# A nanobody against the helix and strand edge of a DUF721 protein

An exposed helix beside a β-strand poses two chemical problems. The helix presents greasy and charged side chains to be accommodated together, while the strand offers backbone groups whose hydrogen bonds demand precise geometry. Here the site belongs to a DUF721 domain-containing protein from unclassified Candidatus Peregrinibacteria, and the binder is a nanobody.

Target sequence, possibly a single domain: MPFVPLSTLIPKTAAKYALKETLEASWVVYQCTQILNTDFPQLASSLQVSRYKNKILTIQTQTACVAQEIKLNQANFAKALKQKGIIVNKISLKIGSK

Starting nanobody: EVQLVESGGGLVQAGGFLRLSCELRGSAVSKYVMAWFRQAPGKEREFVAGMDSETIYAEFVKGRFTISRDNAKSTVYLQMSSLKPEDTAIYFCARIDTSDDGGGGGNITYWGRGTQVTVSS

Predicted complex (target, then binder):
């Protein structure tokens, strides 16, 4: 029997929802970056907001020191995001230069 | 380096038409989610339209704008019609990476410089 991959049976609606989710995540990442550039300019060159999925925001930092500073300011950052209608349940910090 | 070059902006009267272009240099636009955003003076940047094999439009567009692409030219278009004064803004092209390909993961956005659209009443 010929095999038909599941992806060929999924309607366009699923692909459209995936596109919407990607666009919304990109908007959140952009907004988070703008808040960091405005409210924490001393850290901005040492970090990159890289992902938002399932209300988890991922920030890559150059050093553990930068990650610690984000942790210390986490409540203020989450408050600024909530004022823009962005809900973040967790900030995931990834330490590394790349 | 990611380079996005927008063009096609200008001054147009209400009810008018413009076509914006965004060339992605060094890669095919078909590999990415491509989008248009806009930013009016004193306002936050806002989503206008986005695409991969599908398309999504902001609600305010209401059928007036069409996003499309020409993969051979590595170019994304925004065809704008029935323009209103509230459409006045700088329009930015965006490339959205959805994979790890150089130190970012997920949802990193690369922006063009923008092109000004001014709609007079």
């Amino acid at each position: 029997m010929p095999f038909v991959p599941l992806s060929t049976l999924i309607p366009k609606t699923a692909a459209k929802y995936a596109l919407k989710e990607t666009l919304e995540a990109s908007w959140v990442v952009y907004q988070c970056t703008q808040i960091l550039n405005t409210d924490f300019p001393q850290l901005a060159s040492s970090l990159q907001v890289s992902r938002y999925k399932n209300k988890i925001l991922t920030i890559q930092t150059q050093t553990a020191c930068v990650a610690q500073e984000i942790k210390l300011n986490q409540a203020n950052f989450a408050k600024a995001l909530k004022q823009k209608g962005i809900i973040v349940n967790k900030i995931s910090l990834k330490i590394g230069s790349k | 380096e990611v380079q996005l070059v927008e063009s096609g902006g200008g001054l147009v009267q209400a009810g008018g038409f413009l076509r914006l272009s965004c060339e992605l240099r060094g890669s095919a636009v078909s590999k990415y989610v491509m989008a248009w955003f806009r930013q009016a003076p004193g306002k936050e940047r806002e989503f206008v339209a986005g695409m991969d094999s599908e398309t999504i439009y902001a609600e305010f567009v209401k059928g007036r704008f069409t996003i499309s692409r020409d993969n051979a030219k590595s170019t994304v278009y925004l065809q704008m019609s029935s323009l209103k004064p509230e459409d006045t803004a700088i329009y930015f092209c965006a490339r959205i990476d959805t994979s790890d390909d150089g130190g970012g993961g997920g949802n990193i956005t690369y922006w063009g410089r923008g092109t000004q659209v001014t709609v007079s009443s």

Numbering is sequential along each chain, following no antibody scheme. Every verdict on binding comes from assessing a predicted interface, so structures and outcomes alike are computed, not measured.

Initially, the binder's CDR1 and CDR2 meet the target helix between A15 and L23, its framework meets W27, Y30 and K84, and CDR3 spans the helix and the strand around S50. Each variant is made from, and compared with, the running best.

## The loops along the helix

The first variant combines A35W in CDR1 with M51V, D52M and E54Y in CDR2, for a large predicted loss. Originally, binder A35 and M51 only graze the target, D52 rests on target L19, and E54 on target A15 and K16. No reliable pose emerges afterwards. Tryptophan may overfill the space by target L23, but no change is isolated.

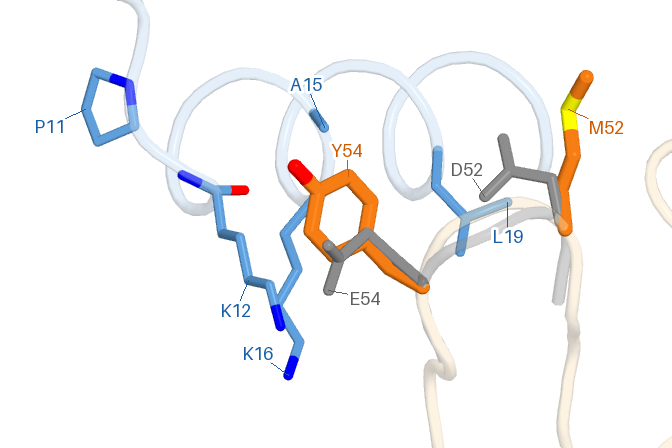
E54Y and D52M overlaid on the earlier pose near target A15, K16 and L19, with old side chains gray, new ones orange and target residues blue. Throughout, dashed lines are the polar contacts of just the one model drawn; only those that persist from model to model count as bonds in the text.

A35F, I56Q, I96Q and N107L together also bring a large predicted loss. Binder I56 normally lies against target K16, L19, K20 and L23, I96 against target S26, and N107 hydrogen-bonds to the target strand. Making both isoleucines polar could weaken packing, though the model is too uncertain to assign blame.

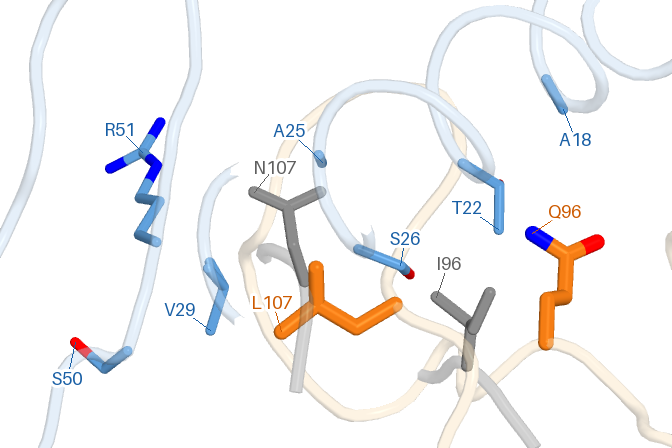
N107L and I96Q near target T22, S26, S50 and R51.

I108G, in CDR3, gives a predicted loss. The isoleucine packs against target Q48 and S50, whereas glycine keeps no stable contact. Removing the side chain probably both uncovers this surface and loosens the loop.

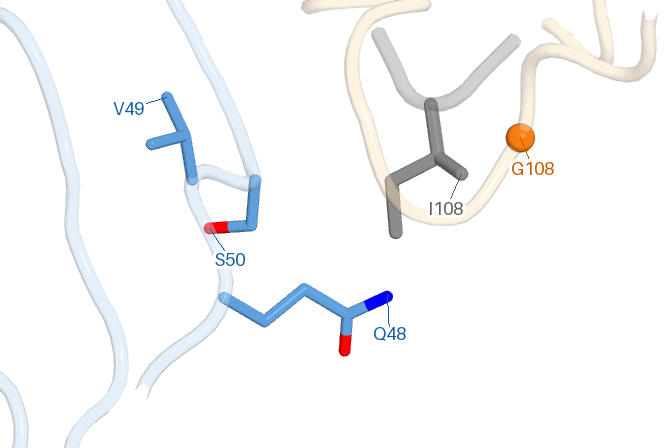
I108G beside target Q48, V49 and S50.

A large predicted loss follows G50R and I56V in CDR2 with G103F and G106L in CDR3. The complex cannot be placed confidently. Three glycines with little or no target contact become bulky, and binder position 50, close to target L19 and L23, seems a poor home for a charge.

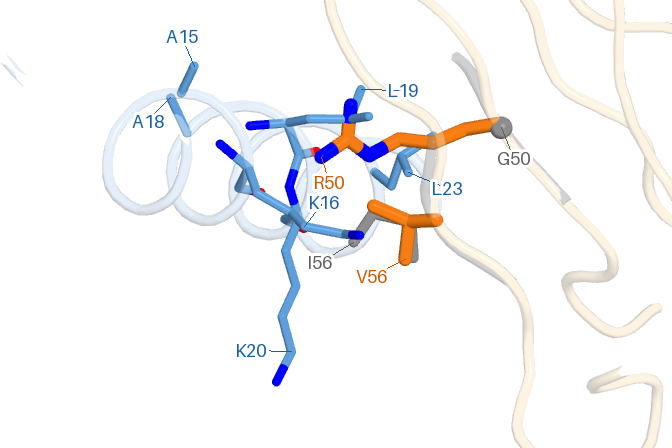
I56V and G50R overlaid on the earlier pose near target K16, L19, K20 and L23.

## CDR2 and the lysine–leucine patch

With T55N, the result is a predicted loss. Binder T55 makes a backbone hydrogen bond to target K16; asparagine merely brushes K16 and L19, and binder I56 also loses K16. The branched threonine may help set the local backbone shape.

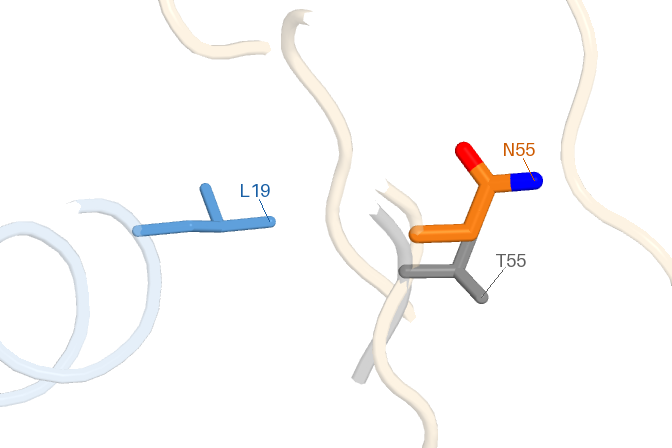
T55N beside target L19.

G50W alone produces a large predicted loss. Glycine sits just within reach of target L19 and L23, and the tryptophan variant has no dependable pose. Although an aromatic ring suits leucines chemically, there is probably no room for one here.

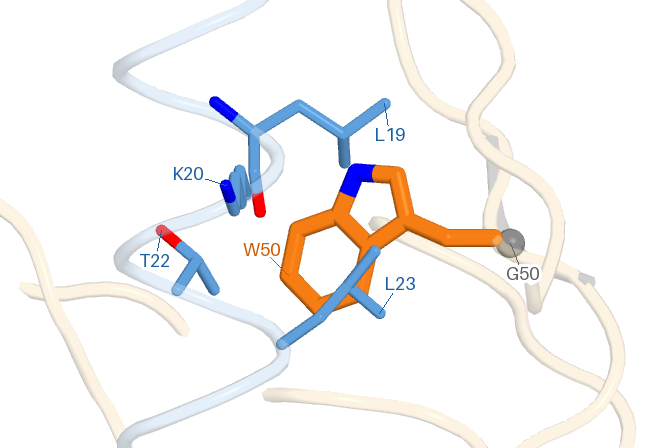
G50W overlaid on the earlier pose near target L19, T22 and L23.

## Between helix and strand

N107F leaves predicted binding about level. The CDR3 asparagine packs on target A25 and R51 and hydrogen-bonds to the backbone of target S50 and Y52. Phenylalanine instead packs on target V29 and S50 in a shifted pose, while binder I108 moves from S50 to target S26, W27 and Y30. New packing apparently offsets the lost bonds.

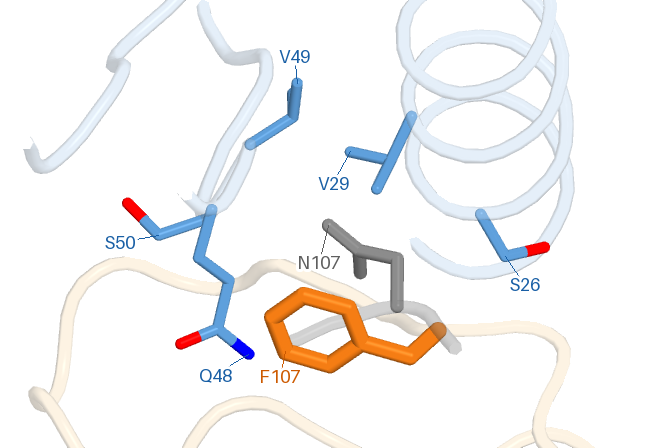
N107F near target S26, V29 and S50, with the old binder overlaid on the new pose.

For I56E, the outcome is a predicted loss. Glutamate forms a salt bridge with target K16 and retains L19 and L23, but gives up K20, and binder N107 loses its bond to target Y52. An exposed ion pair may not repay placing charge against leucines.

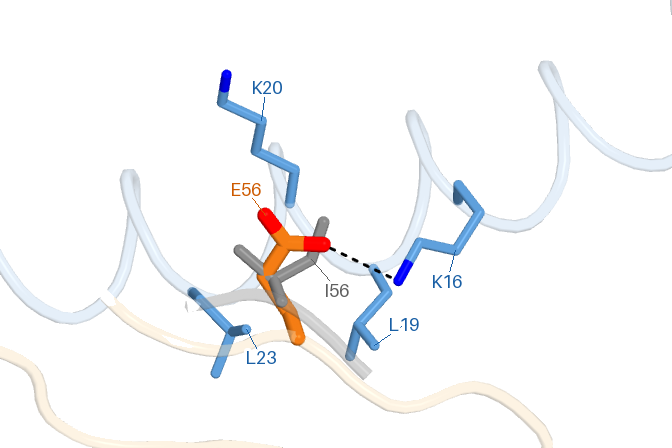
I56E among target K16, L19, K20 and L23.

Combining A35S, G50R, I96R and T98S yields a large predicted loss, with no trustworthy pose. Binder I96 and T98 previously rest on target S26 and T22. Crowding by the arginines is plausible, but their effects cannot be separated from the serines'.

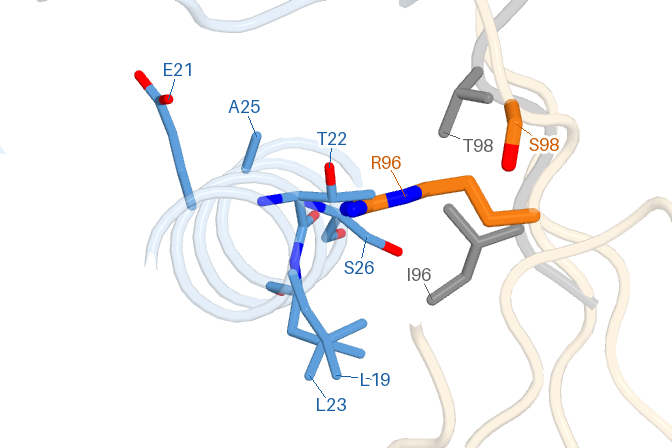
I96R and T98S overlaid on the earlier pose near target T22, L23 and S26.

G103S makes no appreciable predicted difference. This CDR3 glycine has no lasting contact, and serine only skims target R51 and K53, suggesting a peripheral position that tolerates a small polar group.

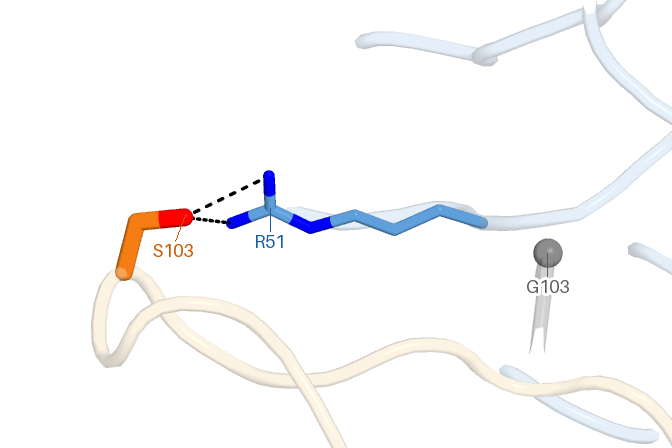
G103S near target R51, with the old binder overlaid on the new pose.

Binder D52Y comes out as a predicted loss. Aspartate packs against target L19, which the larger tyrosine scarcely reaches, and binder T98 loses target T22. The ring may disturb how neighbouring residues settle on the helix.

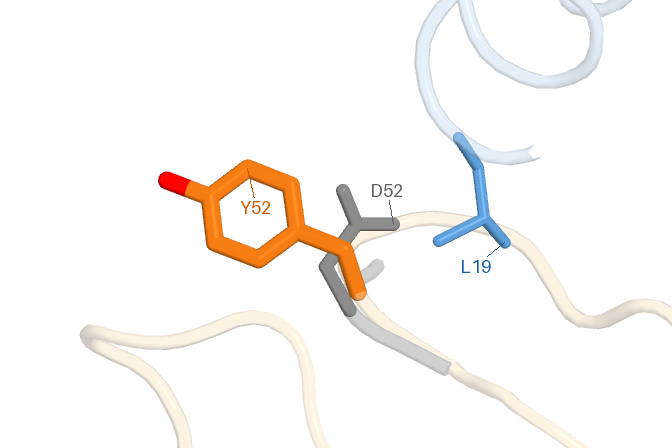
Binder D52Y beside target L19.

D52L, T55Y, I56V and G106D together register a predicted loss. Valine preserves the isoleucine's contacts, and position 106 remains marginal. However, binder L52 only grazes target L19, Y55 lacks the backbone bond to target K16, and N107 loses its bond to target Y52. Any of these could contribute.

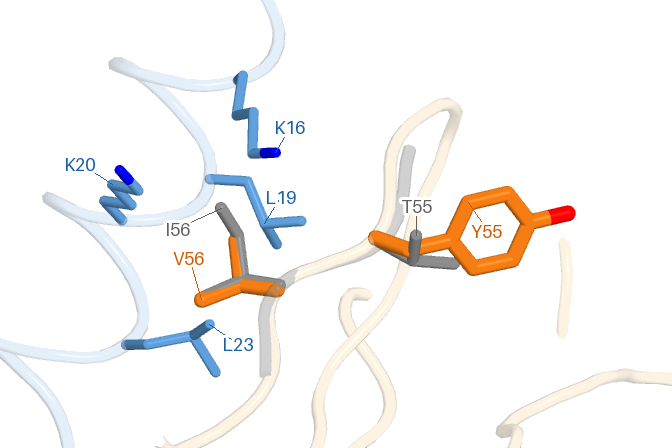
I56V and T55Y near target K16, L19, K20 and L23.

## The CDR3 tip and the interface rim

G106S delivers a predicted gain and becomes the running best. Glycine lightly touches target S50 and R51, and serine just S50, while binder N107 gains packing on target S26. The benefit may be indirect, with serine restricting a very flexible, glycine-rich loop.

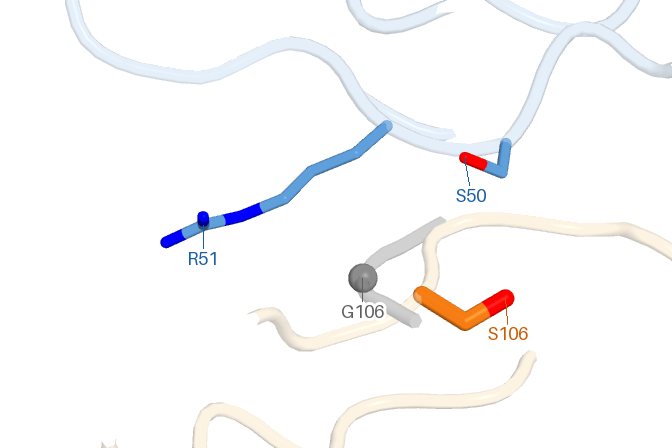
G106S beside target S50 and R51.

E59Q, in CDR2, incurs a predicted loss. A faint contact with target T8 disappears, and binder N107 leaves target S26. Yet binder R45 gains packing on target Y30, and I108 a backbone bond with target S50, so the contacts do not clearly explain the result.

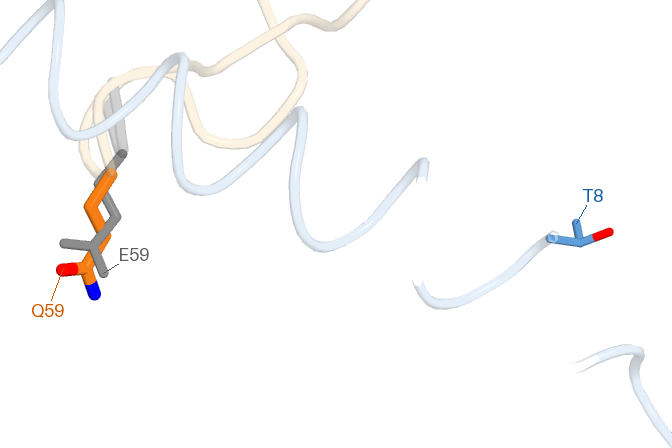
E59Q near target T8.

D52K, G104N, S106P and T109E together give a predicted gain, and all four are carried forward. The pose shifts. Binder P106 now packs on target T22 and A25, G105 pairs its backbone with target S50, and I108 gains target S26 and W27. Binder K52 only grazes target L19, N104 moves from brushing target R51 to brushing S50 and Q60, and E109 gives up a faint contact with target S26.

The shift costs binder T55 its bond to target K16, I56 its contact with target K20, and N107 its contact with target A25. Proline could both stiffen the loop and supply nonpolar surface, but the gain belongs to the group.

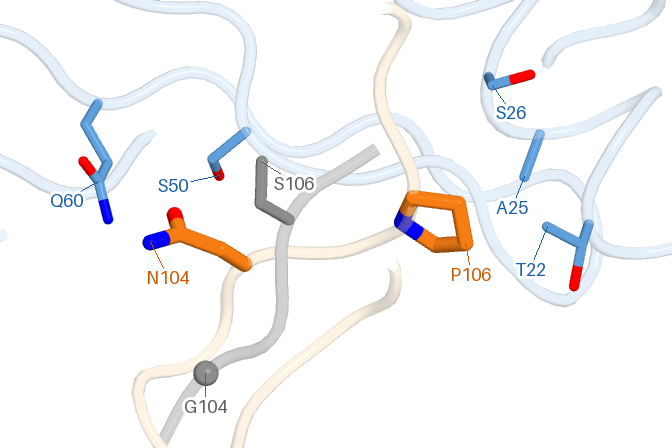
S106P and G104N near target T22, A25, S50 and Q60, with the old binder overlaid on the new pose.

G50Y, Y57D, E59L and I96Y amount to a large predicted loss, leaving no convincing pose. Binder Y57 and E59 have no steady contacts beforehand, whereas G50 and I96 face the helix. The failure fits crowding at position 50 without proving it.

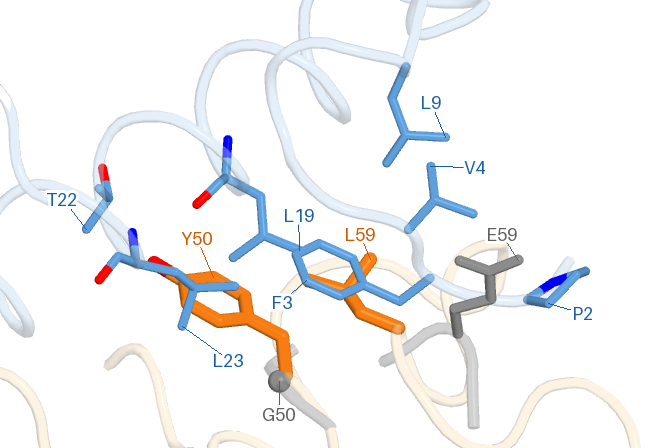
G50Y and E59L overlaid on the earlier pose near target V4, L9, L19 and L23.

P106D causes a large predicted loss. Aspartate leaves target T22 and A25 for S50, and the pose shifts. Binder G105 loses its strand pairing, I108 loses target S26, and R45 trades target W27 for Y30. Binder T55 and I56 recover their K16 and K20 contacts, evidently without compensating. This supports a role for proline in holding CDR3 between helix and strand, though aspartate's charge may also matter.

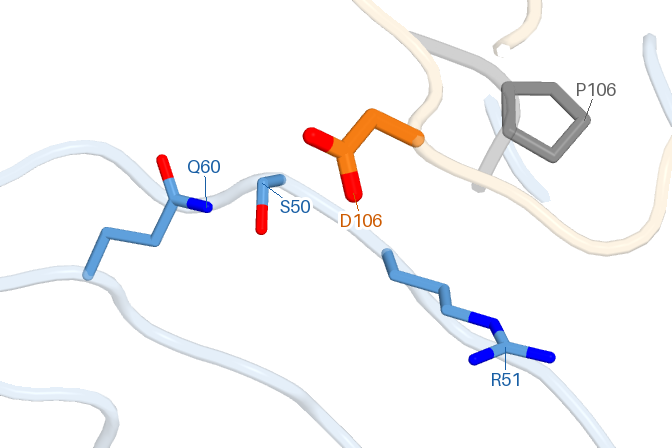
P106D near target S50, R51 and Q60, with the old binder overlaid on the new pose.

N104Q is essentially neutral in the prediction and is not retained. The longer amide hydrogen-bonds to target Q48 and the S50 backbone and packs on S50, where asparagine made only glancing contacts; binder I56 also regains target K20. Exposed hydrogen bonds may do little more than replace those with water.

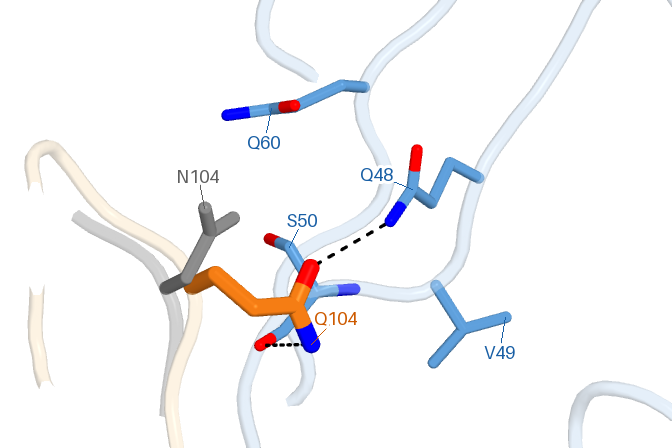
N104Q beside target Q48, S50 and Q60.

## What the site asks of a binder

The best design overall carries D52K, G104N, G106P and T109E relative to the start. It is predicted to bind better, and its interface is modelled with confidence.

Final nanobody: EVQLVESGGGLVQAGGFLRLSCELRGSAVSKYVMAWFRQAPGKEREFVAGMKSETIYAEFVKGRFTISRDNAKSTVYLQMSSLKPEDTAIYFCARIDTSDDGGNGPNIEYWGRGTQVTVSS

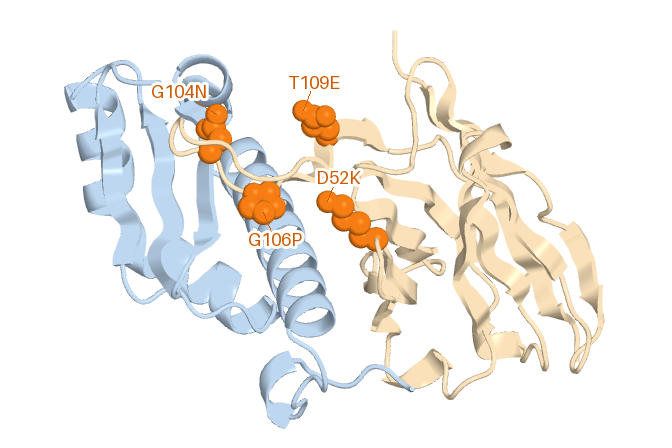
The final complex, with the target pale blue, the binder pale orange and side chains that differ from the start as orange spheres.

The predictions favor nonpolar cover along the helix. Binder V33, F47 and I56 cover target L19 and L23 between them, while F37, R45, I108 and W111 gather around target W27, the last two also reaching Y30. At the margins, binder E54 lies against target A15 and K16, and E44 forms a salt bridge with target K84.

In CDR3, they favor proline at 106 against target T22 and A25, a substantial hydrophobic side chain at 108, and G105 paired with the target S50 backbone. Binder I96 stays on target S26, although it is never tested alone.

They disfavor bulk at binder position 50, glutamate at 56, aspartate at 106 and glycine at 108, along with T55N, D52Y and E59Q. Extra polar contacts at the rim bring no clear benefit. The modelled advantage appears to come from close packing and a restrained CDR3 that meets helix and strand together.